Substitutions in a Minibinder Against Ribonuclease VapC19

The starting design was a 65-residue minibinder that laid two helices against a largely helical surface of its target, ribonuclease VapC19 from the Terrabacteria group.

Target sequence: MKLIDTTIAVDHLRGEPAAAVLLAELINNGEEIAASELVRFELLAGVRESELAALEAFFSAVVWTLVTEDIARIGGRLARRYRSSHRGIDDVDYLIAATAIVVDADLLTTNVRHFPMFPDLQPPY

Starting design: MPEEDRRRLSARTVRRAARRFSYLLRWAGEAGSPAYEIYAEAVRDFLDSYPEDQQRLFLEEALRQ

Predicted complex (target, then binder):
């Protein structure tokens, strides 16, 4: 299972070729494209009315994960651990990291600096 | 591509791929995105990579979308 964050989703929505190639490769390999409902929230918060139908079509291609109690607890612990050493990490990033841990998914992001809890994390493009 | 070199996935996985590509192509068409060509080529490559029976499963599922 691959978990995308908002950076990958935004790159796809902007037509970035590397993001399209990545998502196509996941499908071709029989892998699901997963994302947190927090990513859905962030995308809906920024969408223009004229873009909404296209955005909903993209949402249909994704397997959405709930923000459960376990994810919230782990996300809170991650935030306490890393806030002082890694300024600028958003609460959503901690919850996405916690989601990847709880569901045992590989995180896909271009913003690896926001995920110090994954020291070997590399951007997929 | 020769049939013996083609990969094989479960029928459920093939149908899921057809739905996912259909939604991505729908997004690309609605958005007017240049990524449409990337997803269209990916569908052609997918079909060419799998046995004929899986190609039929894919196409049947895509038409339902």

On the binder's first helix, Arg16 formed a salt bridge with target Glu32, while Arg20, Phe21, Tyr23, Leu24 and Trp27 covered a patch that included target His12, Ile27, Phe58 and Ala61. The second helix and the loop after it placed Ile38, Tyr39, Phe46 and Tyr50 along the target helix running from Pro17 to Asn28. All structures and effects on binding described here came from computational prediction, not from laboratory measurement. Each variant was built on and compared with the working design, meaning the best one up to that point.

1. The substitution p.Tyr39Met replaced a second-helix tyrosine that hydrogen-bonded to target His12 and lay against Ala20 and Ala24. It was expected to reduce affinity greatly and was not kept. The binder could no longer be placed reliably on the target, so any explanation is tentative, but a flexible methionine may have been a poor stand-in for a rigid ring with a hydroxyl.

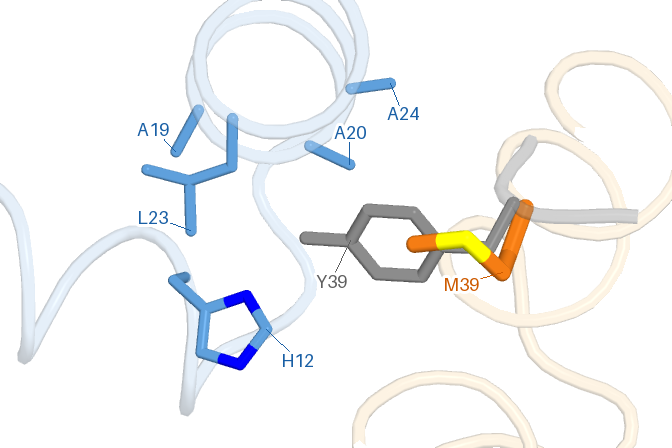
Binder p.Tyr39Met is overlaid on the earlier pose, with the old side chain gray, the new one orange, and target residues including His12, Ala20 and Ala24 blue. The close-ups each come from a single predicted structure, whose polar contacts are dashed; the text counts only contacts that most of the models share.

2. In p.Tyr23Gly + p.Tyr39Asp, the same tyrosine changed together with a first-helix tyrosine that touched target Ser60 and Ala61. A large reduction in affinity was expected, and the starting design stayed. Again no dependable binding arrangement emerged. Losing two rings probably stripped away much of the contact surface, though neither substitution could be blamed alone.

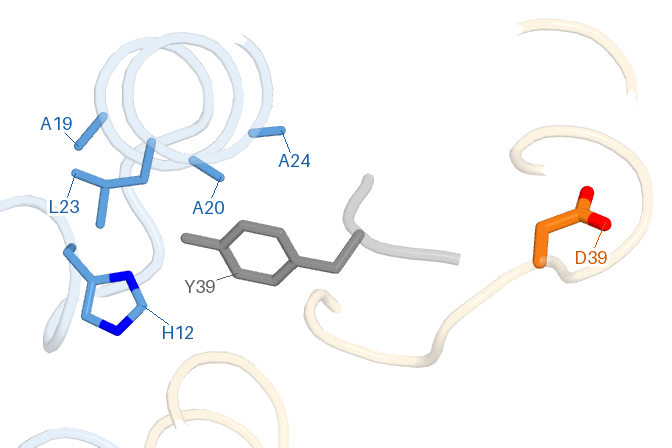
Binder p.Tyr39Asp is overlaid on the earlier pose beside target His12, Ala20 and Ala24.

3. On the first helix, p.Trp27Phe shrank an aromatic residue that rested on target His12, Leu13, Ala54 and Phe58. Affinity was expected to stay about the same, so tryptophan remained. Phenylalanine reached the same partners, and binder Pro34 gained contact with target Gly15. A single ring seemed sufficient for this patch.

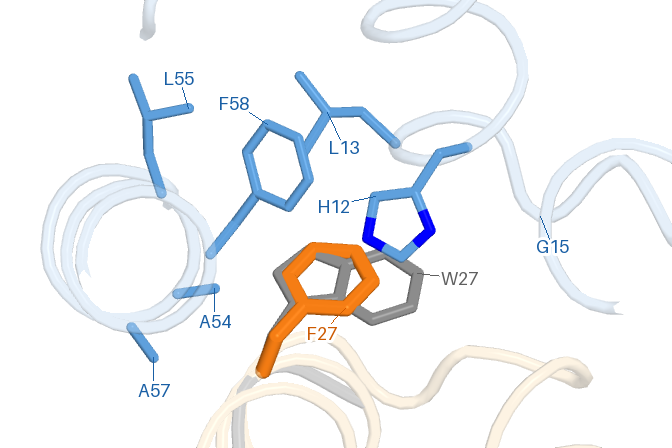
Binder p.Trp27Phe is shown with target His12, Leu13, Ala54 and Phe58.

4. With p.Ala42Gly, the second helix lost a methyl group that only grazed target Ala24. This was expected to enhance affinity, and it entered the working design. The Gly42 backbone hydrogen-bonded to target Asn28, while binder Phe21 gained contact with that asparagine and binder Leu9 with target Gly30. Glycine usually costs a helix some stability, but here it probably allowed a closer approach.

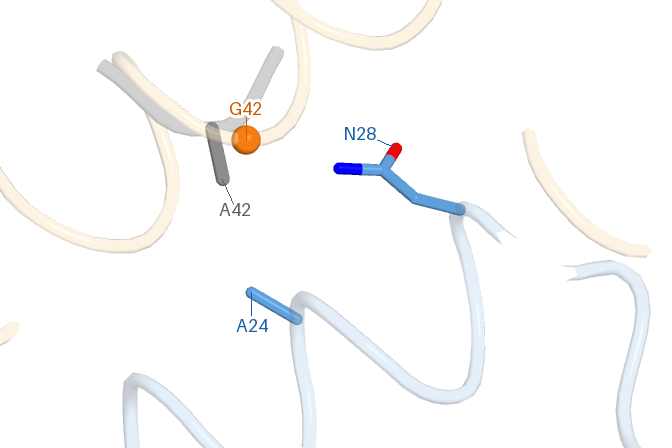
Binder p.Ala42Gly appears beside target Ala24 and Asn28.

5. The variant p.Arg20Phe altered a first-helix arginine that lay across target Ile27 and Ala61 and hydrogen-bonded to the latter's backbone. It was expected to enhance affinity greatly and was carried forward. Phenylalanine touched both residues and also target Ile33, suggesting that this nonpolar patch suited a ring better than a charged group. Nearby, binder Tyr23 traded target Ser60 for Ala57 and His12, hydrogen-bonding to the histidine, and binder Leu24 lost contact with target Phe58 and Ala61.

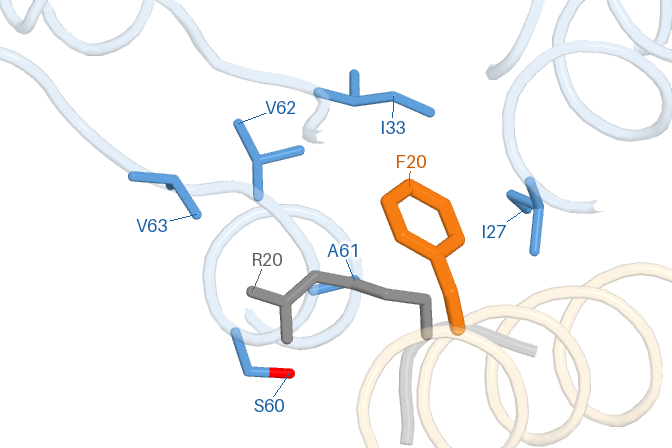
Binder p.Arg20Phe is shown among target Ile27, Ile33 and Ala61.

6. Next, p.Ala17Val enlarged a first-helix residue that made only glancing contact with target Ile27. The expected result was a steep reduction in affinity, and alanine stayed. Valine met target Ile27 and Gly30, binder Thr13 shifted from target Gly30 to Glu32, and binder Phe21 lost target Ala24 and Asn28. The branched side chain may have acted as a wedge, making its own contacts at its neighbours' expense.

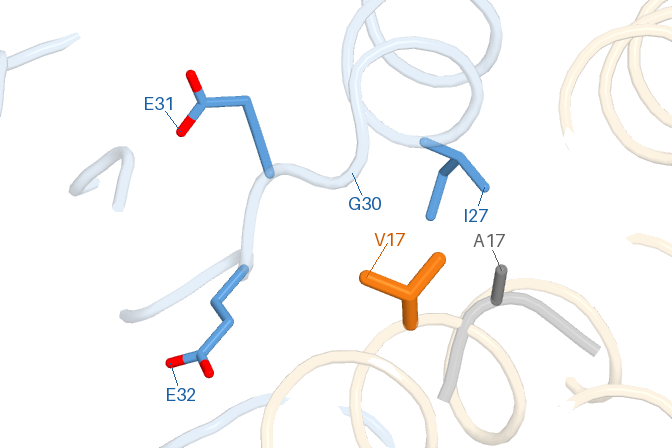
Binder p.Ala17Val appears with target Ile27, Gly30 and Glu32.

7. The substitution p.Arg16Lys kept the positive charge of a first-helix residue that now simply leaned on target Glu32. No appreciable change in affinity was expected, and arginine was retained. Lysine formed a salt bridge with the glutamate, but such pairs often yield little at a protein surface, where water competes for both charges.

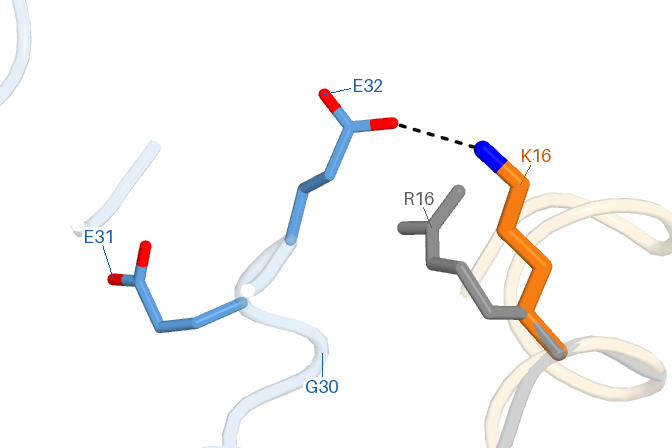
Binder p.Arg16Lys is shown near target Gly30, Glu31 and Glu32.

8. In p.Gly42Asn, a side chain returned to the second-helix position whose backbone hydrogen-bonded to target Asn28. This was expected to reduce affinity sharply, so glycine stayed. Asparagine rested on target Ala24, as did binder Tyr39, but the backbone bond was gone. Together with the alanine comparison, this suggested that a side chain here obstructed close approach.

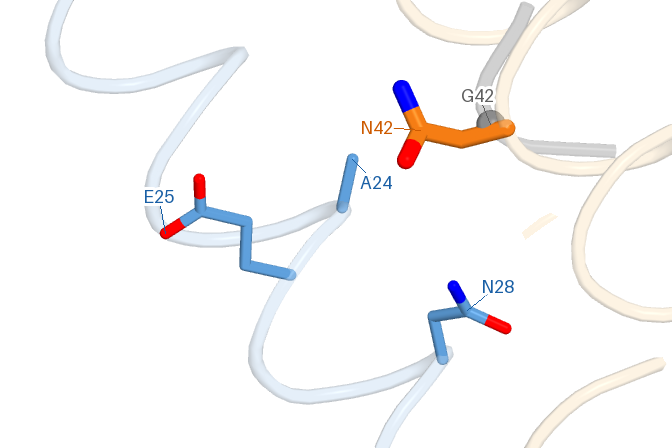
Binder p.Gly42Asn appears beside target Ala24, Glu25 and Asn28.

9. In the loop before the first helix, p.Leu9Met changed a residue that sat against target Gly30. Expected affinity was essentially unaltered, and leucine remained. Methionine made the same contact, so either nonpolar chain appeared able to cover this target loop.

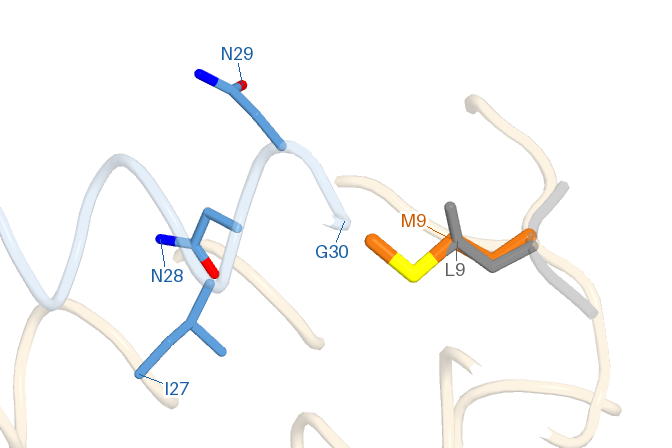
Binder p.Leu9Met is shown with target Asn28, Asn29 and Gly30.

10. The variant p.Tyr39His revisited the second-helix tyrosine, whose only steady partner by then was target Ala20. It was expected to reduce affinity and was set aside. Histidine still touched that alanine, so the contacts did not explain the loss. As with methionine, the replacement may have lacked the broad surface of the tyrosine ring.

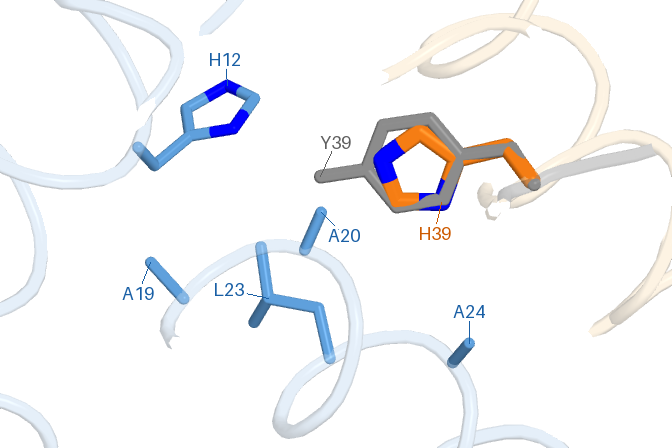
Binder p.Tyr39His appears with target His12, Ala20 and Ala24.

11. With p.Arg16Met, the first-helix residue lying against target Glu32 lost its charge. Affinity was expected to hold roughly steady, and the working design did not change. Methionine kept the contact, while binder Arg12 formed a salt bridge with the glutamate. Charge at position 16 seemed dispensable, perhaps because a neighbour could supply it.

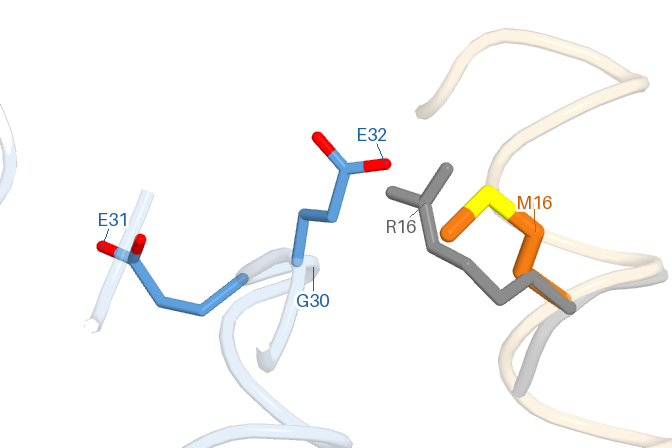
Binder p.Arg16Met is shown near target Gly30, Glu31 and Glu32.

12. The substitution p.Leu24Ile moved the branch point of a first-helix side chain that now contacted target Leu23. Affinity was expected to be greatly reduced, and leucine was kept. Isoleucine touched target His12 instead. Despite some gains elsewhere, binder Phe20, Phe21 and Trp27 lost target Ile33, Asn28 and Gly15, respectively. Branching next to the backbone probably disturbed the seating of these rings.

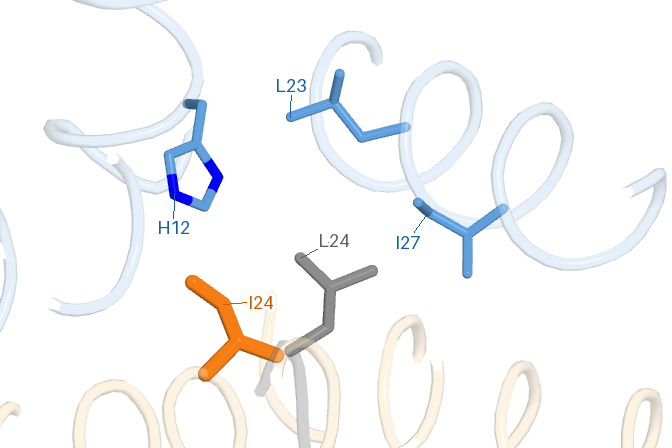
Binder p.Leu24Ile appears among target His12, Leu23 and Ile27.

13. In p.Tyr23Asp, an acid replaced the first-helix ring that hydrogen-bonded to target His12 and spanned Ala57, Phe58 and Ala61. The variant was expected to reduce affinity severely and was dropped. Aspartate reached only target Ser60, forming a hydrogen bond, while binder Tyr39 took up the bond to target His12. A short, charged side chain presumably could not cover this mostly nonpolar surface.

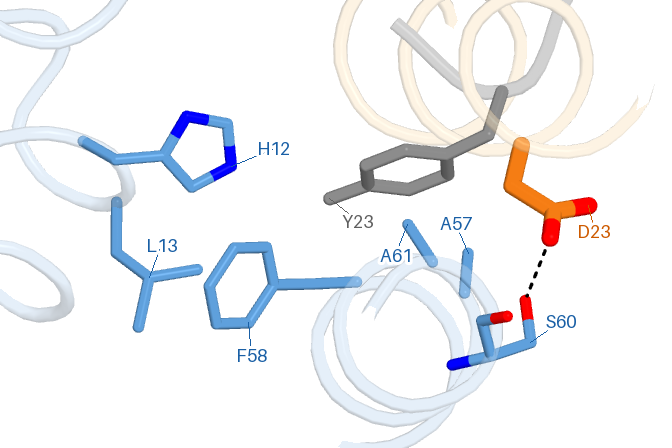
Binder p.Tyr23Asp is shown with target His12, Phe58, Ser60 and Ala61.

14. The pair p.Phe21Tyr + p.Gly29Ala changed two first-helix residues: a ring touching target Ala24, Ile27 and Asn28, and a glycine with no lasting target contact. Together they were expected to enhance affinity, and both joined the working design. Tyrosine preserved the packing and added hydrogen bonds to target Asn28 and the backbone of target Ala24. Ala29 stayed clear of the target but may have steadied its own helix, and the two contributions could not be separated.

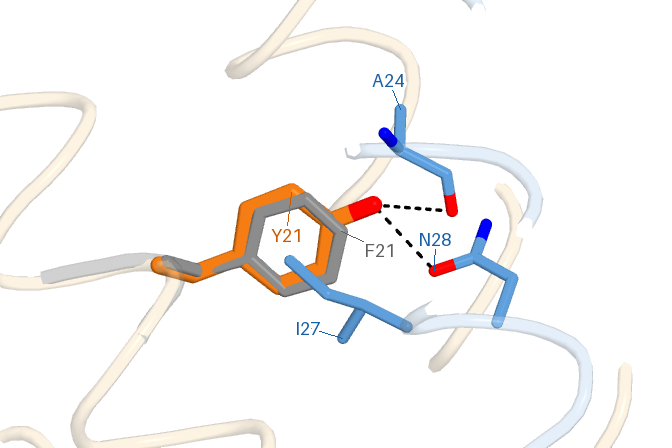
Binder p.Phe21Tyr appears beside target Ala24, Ile27 and Asn28.

15. In the binder's opening loop, p.Arg7Lys replaced an arginine that hydrogen-bonded to the backbone of target Asn29. Little difference in affinity was expected, and arginine remained. Lysine found no consistent partner, which suggested that the bond had contributed little.

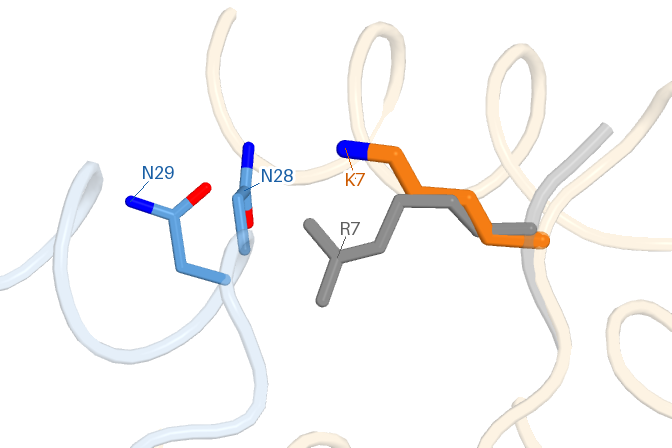
Binder p.Arg7Lys is shown near target Asn28 and Asn29.

16. The variant p.Leu9Phe + p.Tyr23Gly enlarged the loop residue on target Gly30 and removed the ring that bridged target His12, Ala57, Phe58 and Ala61. It was expected to reduce affinity, and neither substitution was kept. Phe9 added target Asn29, and binder Phe20 and Leu24 gained contacts, but Gly23 merely skimmed the surface. The missing ring was the likelier cause, given the aspartate result, although neither change was examined alone.

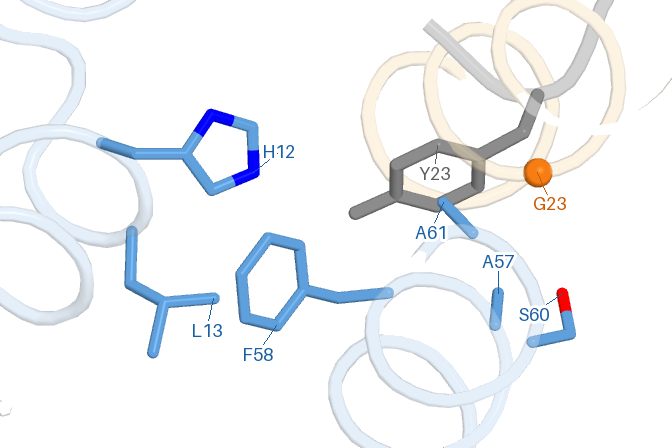
Binder p.Tyr23Gly appears with target His12, Ala57, Phe58 and Ala61.

The best design overall was variant 14, carrying p.Arg20Phe + p.Phe21Tyr + p.Gly29Ala + p.Ala42Gly. Its interface was modelled with confidence, and the combination was expected to enhance affinity greatly over the start.

Final design: MPEEDRRRLSARTVRRAARFYSYLLRWAAEAGSPAYEIYAEGVRDFLDSYPEDQQRLFLEEALRQ

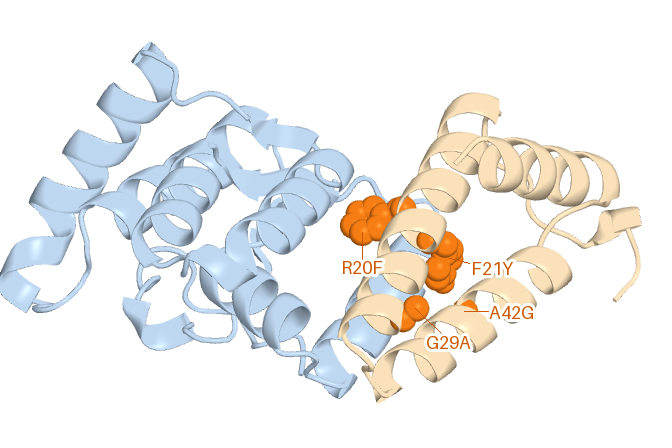
The whole final complex shows the target in pale blue and the binder in pale orange, with side chains that differ from the start as orange spheres.

Against this target, the predictions favored an aromatic face on the binder's first helix. Phe20 covered target Ile27 and Ile33, Tyr21 combined packing with hydrogen bonds at target Ala24 and Asn28, and Tyr23 stretched from target His12 to Ala61. Either tryptophan or phenylalanine served at position 27, against target His12 and Leu13. On the second helix, they favored tyrosine at 39, beside target Ala20, and glycine at 42, whose backbone could reach target Asn28. Binder Ile38, Phe46 and Tyr50 also lined the interface but were never varied, while positions 7, 9 and 16 tolerated the single substitutions tried.

The predictions disfavored stripping the ring from binder position 23, replacing Tyr39, giving position 42 a side chain, or branching next to the backbone at 17 or 24, where alanine and leucine fared better. Overall, they favored broad rings over the target's nonpolar patches and small residues where the two proteins came closest.